Researcher: The target is an archaeal ribonuclease P protein component 4: MARRNFDIKGIAKERIMELFKEAEKQFDKHSERSKQYVKISLRLAAKSGIRMPKEIRRSYCRNCKSYLVSGKNSKIRTRKGKLVVSCLVCGSHRRMILKPKV

The starting design is a 90-residue minibinder: QKYSHLEKLFMIMSEMALMLAYEEMKAKGESTSEVERLIEEYDKAFKEGKFFEMLKVLEKVAKLSDEAKEPFAIAEELYIEIMKEAKKKQ

Computed backbone of the complex, before any changes:
């Protein structure tokens, strides 16, 4: 379990990563539960004073908090060196700078 | 130890509830002693594989912490699913 005398921020990051992994596995059967996982993870990150891990920032919608799976409820494309992630649930778009090699 | 998908989710959600409760008490400037004691109680039940006892600890945590209420509700749903799967295997 979490230890109060050491890196709570590191533990929170690890659990958020694990929860997003499980959210992906169960998305087809329990998409609403995957959204709940995103919301809880965001609450934990905020309370722990950490940013959401870079690895999962493309996996949820900042607007409606849906868990996003490319090809199912989101569309990812590139435009002029930027990633554009479109949430098909709420229609929002998010542009991110590509930094794949550096 | 080998855990099912539902059991892994239950444990992750339980840990989220405990961490949220702990951070809430710290942020409010309240004593974390009761949450810390409940974390120890949870850890004991976890080592013994007692999912119902783990859930009972989470219920106590949710009474102390508004932040823990949603993770507890999800853990309760998962517990019910775990028990339903166990009955199908009898």
């Amino acid at each position: 379990m979490a230890r109060r005398n050491f890196d709570i921020k590191g533990i929170a990051k690890e659990r958020i990563m694990e929860l997003f992994k499980e959210a992906e596995k169960q998305f087809d059967k329990h998409s609403e539960r995957s959204k709940q996982y995103v919301k809880i993870s965001l609450r934990l990150a905020a309370k722990s004073g950490i940013r959401m891990p870079k690895e999962i920032r493309r996996s949820y919608c900042r607007n409606c908090k849906s868990y996003l799976v490319s090809g199912k409820n989101s569309k990812i494309r590139t435009r002029k060196g930027k990633l554009v992630v479109s949430c098909l649930v709420c229609g929002s778009h998010r542009r991110m700078i590509l930094k794949p090699k550096v | 130890q080998k855990y099912s998908h539902l059991e892994k989710l239950f444990m992750i959600m339980s840990e989220m509830a405990l961490m949220l409760a702990y951070e809430e008490m710290k942020a409010k400037g309240e004593s974390t002693s009761e949450v810390e004691r409940l974390i120890e109680e949870y850890d004991k039940a976890f080592k013994e594989g007692k999912f119902f006892e783990m859930l009972k600890v989470l219920e106590k945590v949710a009474k102390l912490s508004d932040e823990a209420k949603e993770p507890f509700a999800i853990a309760e749903e998962l517990y019910i699913e775990i028990m339903k799967e166990a009955k199908k295997k009898q």

Where do they meet?

Modeller: Mainly along the binder's first helix, which covers the target's Ile11, Leu19, Tyr37, Ile40 and Leu44, with basic residues nearby. Every structure and binding change here is computed, with no confirmation by measurement.

Researcher: Take methionine in place of the binder's Leu9 and tyrosine in place of Met13: predicted gain, loss or wash?

Modeller: A large loss, with no reliable pose. In the parent, meaning the best design so far, these first-helix residues cover the target's Leu19, Tyr37 and Ile40. Tyrosine may crowd that patch, but the two effects can't be separated.

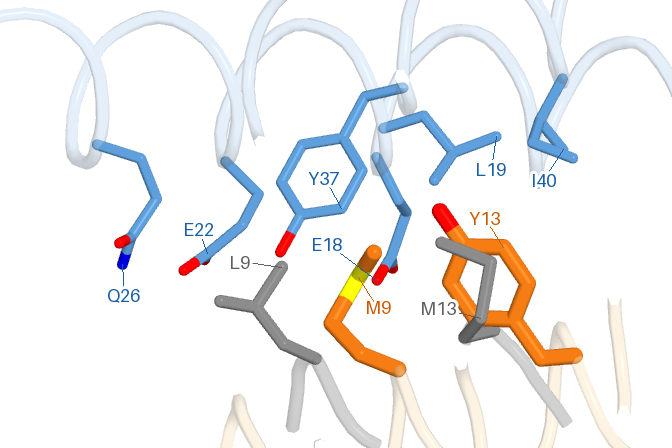
Met9 and Tyr13 near the target's Leu19, Tyr37 and Ile40, with old side chains gray, new ones orange and target residues blue. Each close-up shows one of several predicted models, with close polar atoms joined by dashes; a bond that most other predictions lack is treated as absent in the text.

Researcher: Any predicted benefit from alanine in place of Glu15?

Modeller: None, it's a serious liability. Glu15 forms a salt bridge from the first helix to the target's Arg15. Alanine cannot, and the pose becomes uncertain, suggesting that this charge pair anchors the helix.

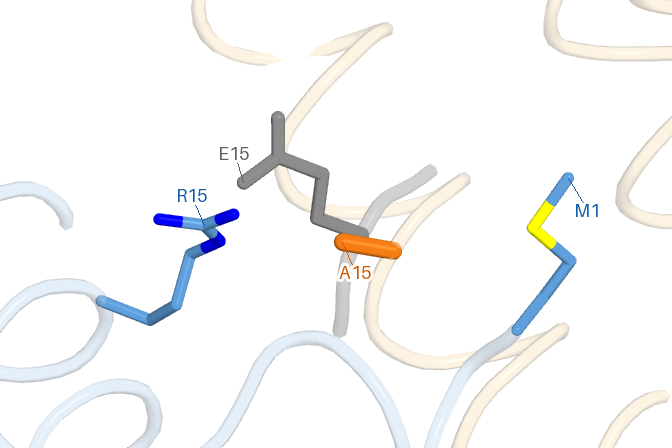
Alanine in place of Glu15, near the target's Met1 and Arg15.

Researcher: Suppose I order isoleucine in place of Leu18 with glutamate in place of Leu20. Should it bind better or worse?

Modeller: Worse, by prediction. Position 18 makes no steady contact either way. Leu20 rests against the target's Lys47, while Glu20 forms salt bridges with that lysine and Arg43. However, the binder shifts, its Met19 leaves the target's Ile11, and its Glu67 loses Lys47. The new bridges apparently don't repay those losses.

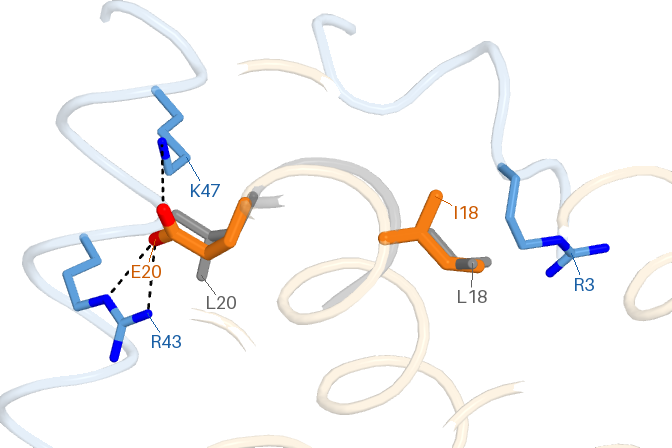
Glu20 and Ile18, with the old binder overlaid on the new pose and the target's Arg43 and Lys47 drawn.

Researcher: Does phenylalanine in place of His5, with tyrosine in place of Leu18, undermine the parent?

Modeller: Yes, predicted binding falls sharply, and no dependable pose emerges. His5 only grazes the target's Gln26 and Leu18 has no steady partner, so the contacts don't explain it.

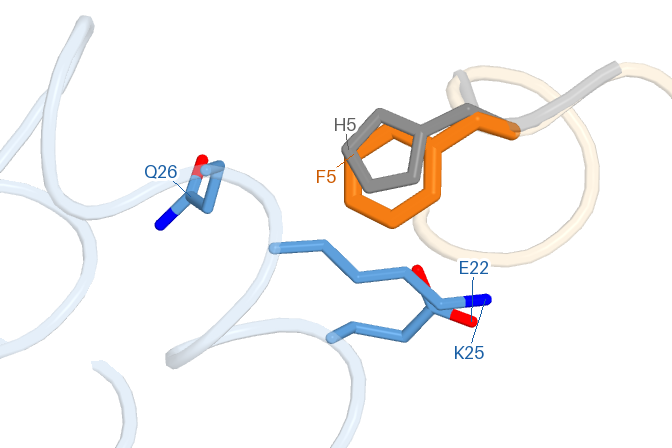
Phe5 overlaid on the parent's pose, near the target's Glu22, Lys25 and Gln26.

Researcher: Phenylalanine in place of Leu9: predicted gain, loss or wash?

Modeller: A large loss, leaving the placement uncertain. Leucine nestles against the target's Leu19 and Tyr37, where a rigid ring probably fits poorly despite being hydrophobic.

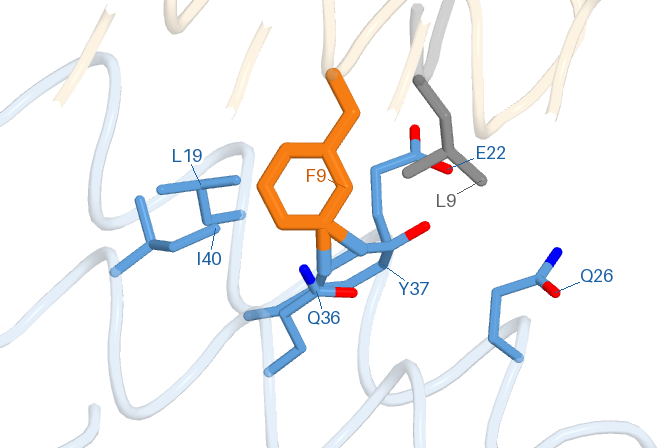
Phenylalanine in place of Leu9, near the target's Leu19, Glu22 and Tyr37.

Researcher: Any expected benefit from glutamine in place of Glu36 and arginine in place of Glu70?

Modeller: None. The variant fares far worse and has no trustworthy pose. Neither glutamate, in the second and fourth helices respectively, has a steady target contact. Making the binder more positive may be unfavorable against this basic surface.

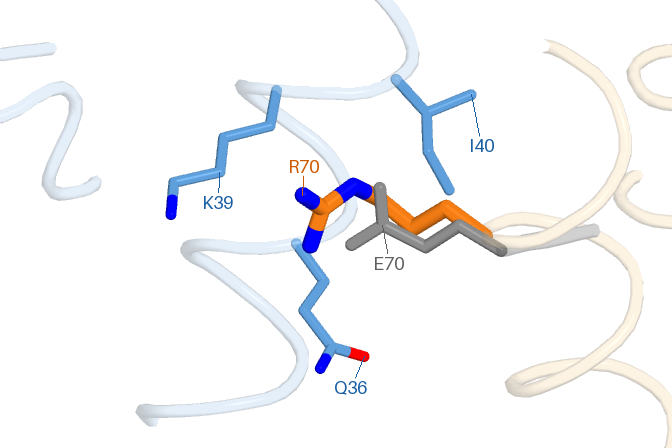
Arginine in place of Glu70, near the target's Gln36, Lys39 and Ile40.

Researcher: Should isoleucine in place of Met13 bind better or worse?

Modeller: Better, by prediction, and it becomes the parent. Methionine touches the target's Ile40, whereas isoleucine meets Leu19 and Tyr37. The binder's Met16 also gains the target's Arg15 and Leu19, so the compact, branched side chain seems to seat the helix more snugly.

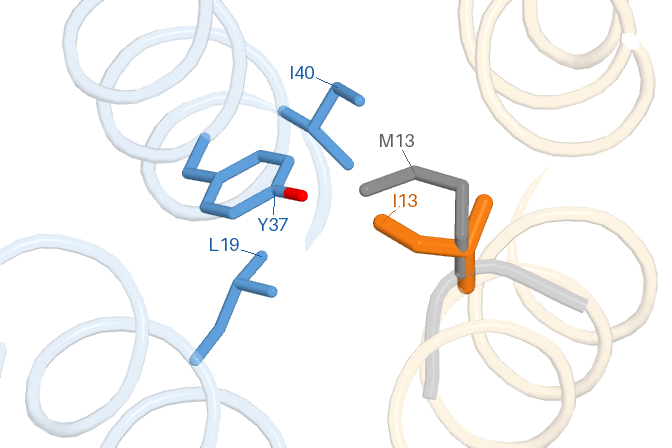
Isoleucine in place of Met13, near the target's Leu19, Tyr37 and Ile40.

Researcher: Does isoleucine in place of Met19, with aspartate in place of Glu67, undermine that parent?

Modeller: No, it keeps pace in the predictions, so the parent stays. Ile19 retains the target's Ile11 and Leu44 but loses Met1 and Arg15. On the fourth helix, Asp67 bridges to the target's Lys47 instead of Arg43, which the binder's Glu70 picks up. Both positions keep their chemical character, which may suffice.

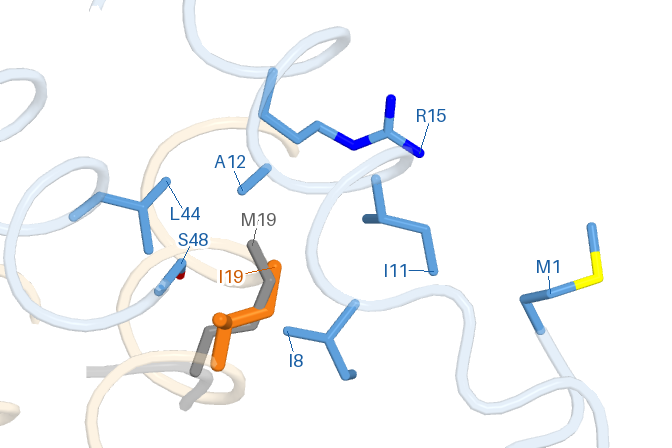
Isoleucine in place of Met19, near the target's Ile11, Arg15 and Leu44.

Researcher: Phenylalanine in place of Met19 and tryptophan in place of Glu81: predicted gain, loss or wash?

Modeller: A large loss, without a settled pose. Phenylalanine may crowd the target's Ile11 and Leu44, while tryptophan removes a fourth-helix salt bridge to the target's Arg33. Either could be responsible.

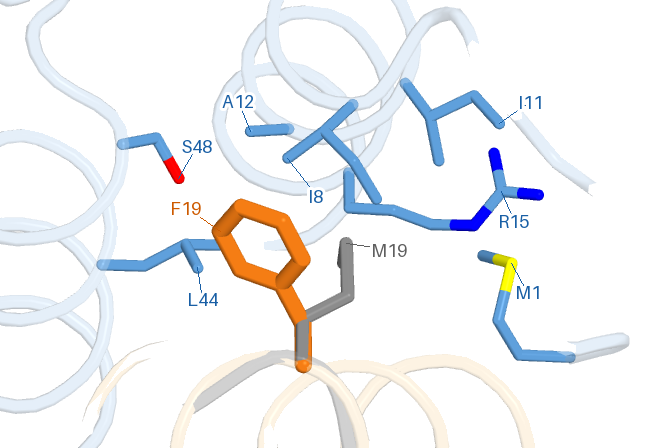
Phe19 overlaid on the parent's pose, near the target's Ile11, Arg15 and Leu44.

Researcher: Any predicted benefit from valine in place of Ile74?

Modeller: No benefit, no harm, and the parent stays. The shorter fourth-helix side chain keeps the target's Gln36 but loses Ile40, while the binder's Glu70 gains a salt bridge to the target's Lys39. That Ile40 contact looks dispensable.

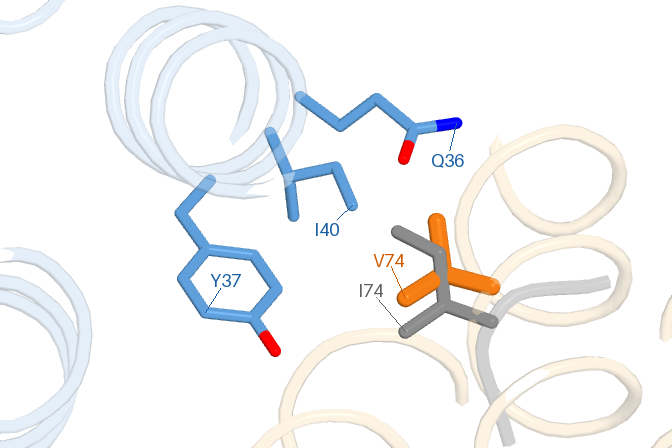
Valine in place of Ile74, near the target's Gln36 and Ile40.

Researcher: Would methionine in place of both Leu20 and Glu77 bind better or worse?

Modeller: Worse, by prediction. Leu20 lies against the target's Arg43, Leu44 and Lys47, but methionine keeps only Leu44. Position 77 just trades a glancing touch on the target's Arg33 for one on Gln36. Lost packing is a plausible cause, though the missing charge could contribute.

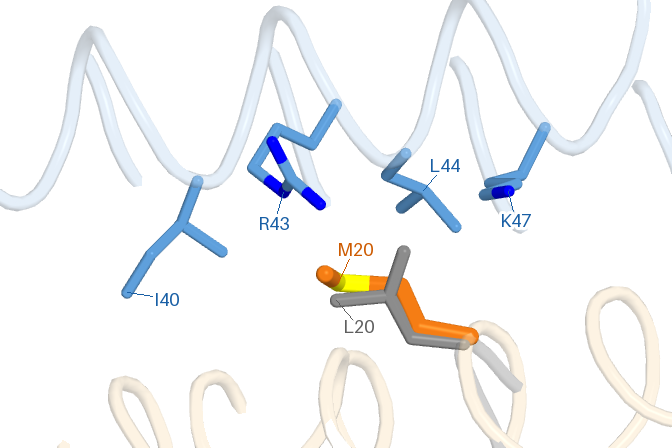
Methionine in place of Leu20, near the target's Arg43, Leu44 and Lys47.

Researcher: Does aspartate in place of Glu67, alone, undermine the parent?

Modeller: No, predicted binding holds level, and the parent is kept. The salt bridge moves from the target's Arg43 to Lys47, with Arg43 still in contact. Either acid seems to suit this basic pair.

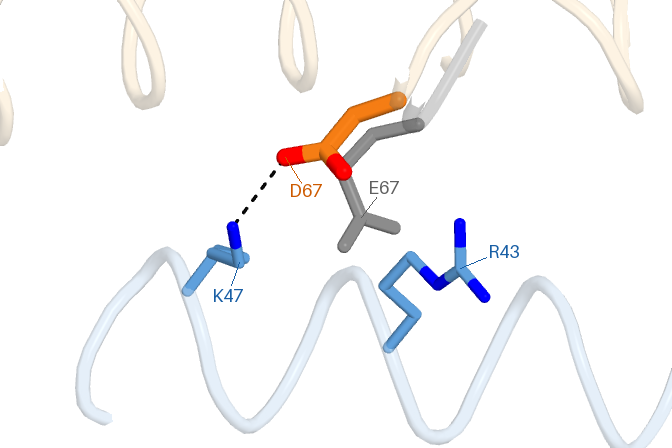
Aspartate in place of Glu67, near the target's Arg43 and Lys47.

Researcher: Glutamate in place of both Leu9 and Ile13: predicted gain, loss or wash?

Modeller: A large loss. In this parent, Leu9 touches the target's Glu22 and Tyr37, and Ile13 its Leu19 and Tyr37. The binder slides, taking Glu9 to Tyr37 and Ile40 and Glu13 into a salt bridge with Arg43. Its Met16 loses the target's Arg15 and Leu19. The acids probably suit neither the hydrophobic patch nor the nearby Glu22.

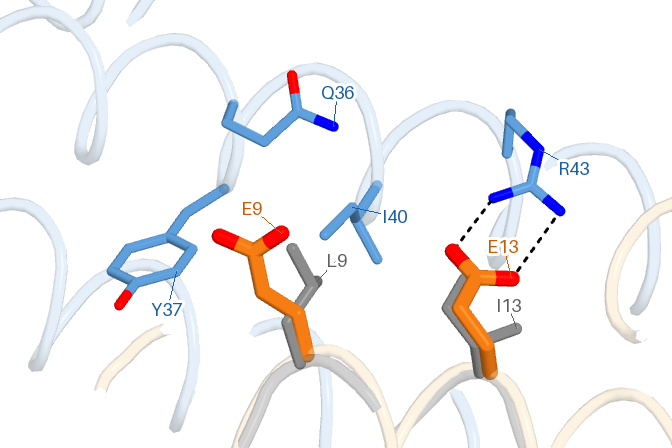
Glu9 and Glu13 near the target's Tyr37, Ile40 and Arg43, with the old binder overlaid on the new pose.

Researcher: Any expected benefit from alanine in place of Lys88?

Modeller: Neither benefit nor harm, so it isn't kept. This position ends the fourth helix, and neither side chain steadily touches the target.

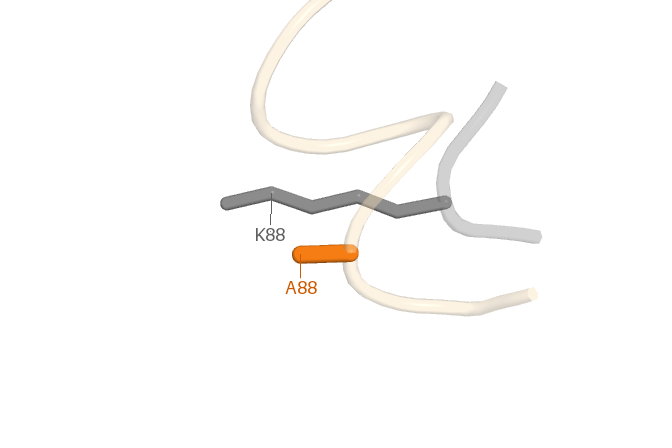
Alanine in place of Lys88, with no target residue close enough to draw.

Researcher: Should lysine in place of both Met19 and Pro71 bind better or worse?

Modeller: Far worse, by prediction, and in a different pose. Lys19 keeps the target's Ile11 but loses Met1, Arg15 and Leu44. Position 71, on the fourth helix, moves from the target's Ile40 to Leu44. Positive charges are probably unwelcome on hydrophobic ground bordered by arginines.

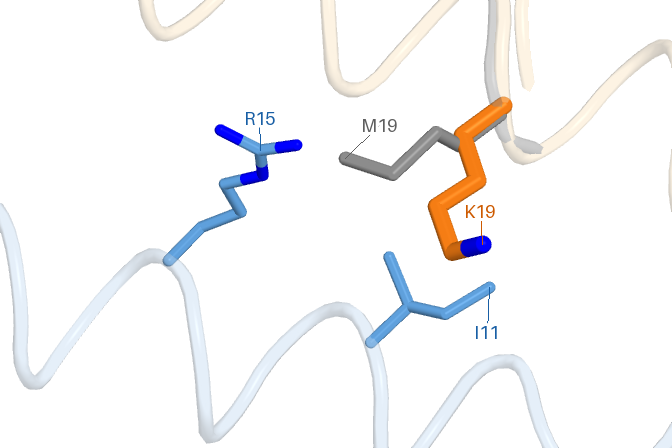
Lysine in place of Met19 near the target's Ile11 and Arg15, with the old binder overlaid on the new pose.

Researcher: Does lysine in place of Glu67 undermine the parent?

Modeller: Yes, predicted binding drops steeply and the pose is unresolved. Glutamate pairs with the target's Arg43 and touches Lys47, and both would likely repel lysine. Since aspartate is tolerated, charge seems to matter more than length.

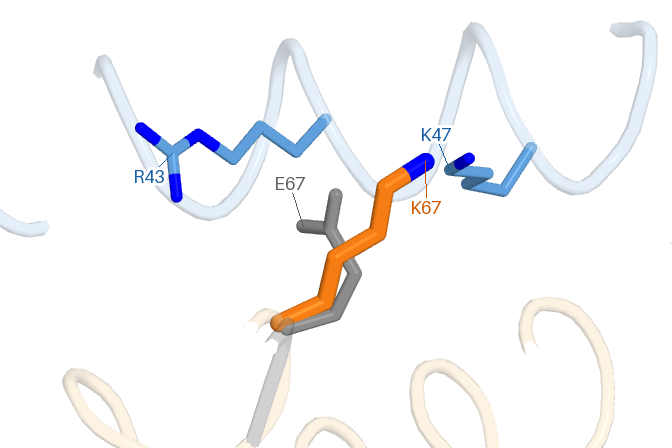
Lys67 overlaid on the parent's pose, near the target's Arg43 and Lys47.

Researcher: Arginine in place of Leu9 and valine in place of Ile74: predicted gain, loss or wash?

Modeller: A large gain, and both carry forward. Arg9 keeps leucine's contacts with the target's Glu22 and Tyr37, reaches Gln26, and adds a salt bridge to Glu22. Val74 again gives up the target's Ile40. Valine alone is neutral, so arginine probably drives the gain, its flexible stem packing while its charged tip meets the acid.

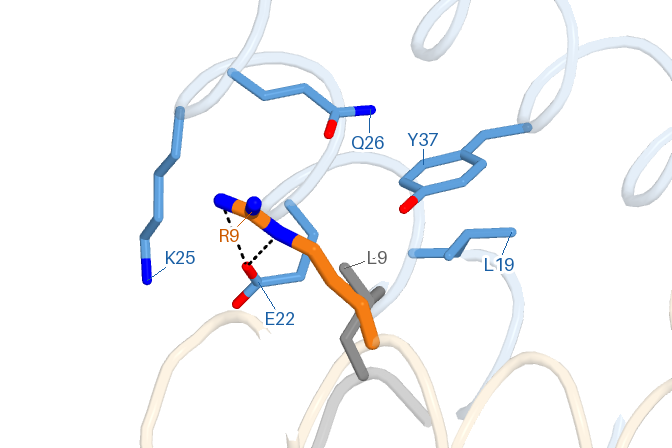
Arginine in place of Leu9, near the target's Glu22, Gln26 and Tyr37.

Researcher: Any predicted benefit from serine in place of Ile39 and asparagine in place of Asp43?

Modeller: It makes little difference, and the parent stays. These second-helix residues lose their packing and salt bridge, respectively, with the target's Arg4. That arginine sits in a terminal loop, perhaps too mobile to contribute much.

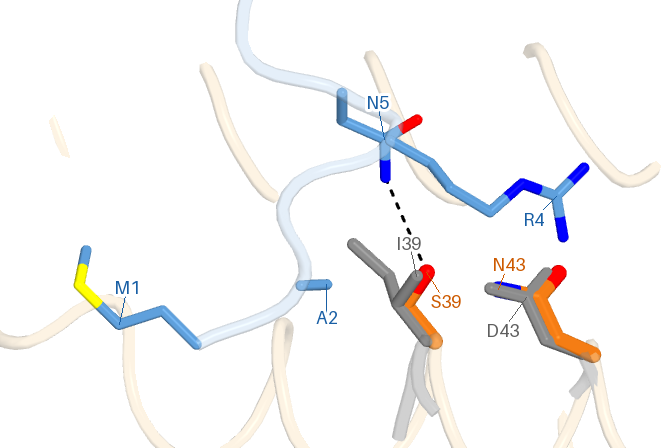
Ser39 and Asn43 near the target's Met1 and Arg4.

Researcher: Would tyrosine in place of Met16 bind better or worse?

Modeller: Far worse, by prediction, with no convincing pose. Met16 sits centrally among the target's Arg15, Ile16, Leu19, Ile40 and Leu44. A flexible chain can follow that surface, where a bulky ring probably cannot.

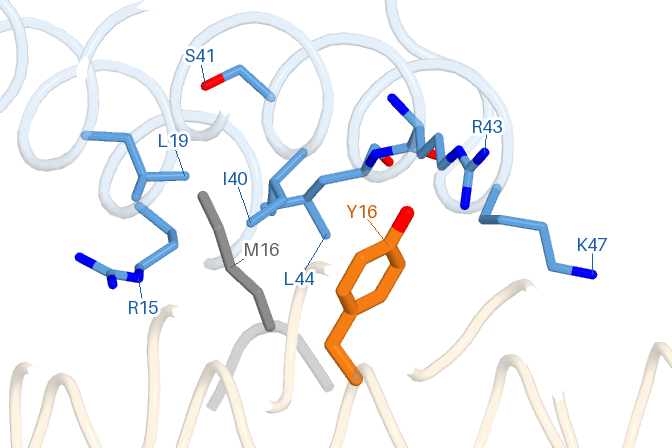
Tyrosine in place of Met16, near the target's Arg15, Leu19, Ile40 and Leu44.

Researcher: Which design comes out best overall?

Modeller: The one carrying Arg9, Ile13 and Val74, with a confidently modelled interface and far better predicted binding than the start: QKYSHLEKRFMIISEMALMLAYEEMKAKGESTSEVERLIEEYDKAFKEGKFFEMLKVLEKVAKLSDEAKEPFAVAEELYIEIMKEAKKKQ

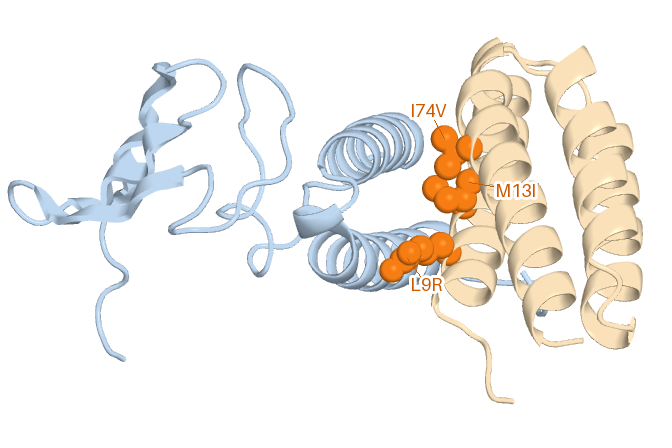
The final complex, with the target pale blue, the binder pale orange and side chains that differ from the start as orange spheres.

Researcher: What does this target want from a binder?

Modeller: The predictions favor non-aromatic hydrophobic side chains along the first helix: isoleucine at 13, methionine at 16, methionine or isoleucine at 19, and leucine at 20. These cover the target's Ile11, Leu19, Tyr37, Ile40 and Leu44. Around them, they favor matched charges: arginine at 9 facing the target's Glu22, glutamate at 15 facing its Arg15, and an acid at 67 facing its Arg43 and Lys47. Binder positions 39, 43, 74 and 88 look more forgiving.

They disfavor aromatic rings at 9 and 16 and positive charge at 67. On the weaker evidence of paired substitutions, they also disfavor rings or charges at 13 and 19, and new salt bridges that come at the cost of the hydrophobic fit.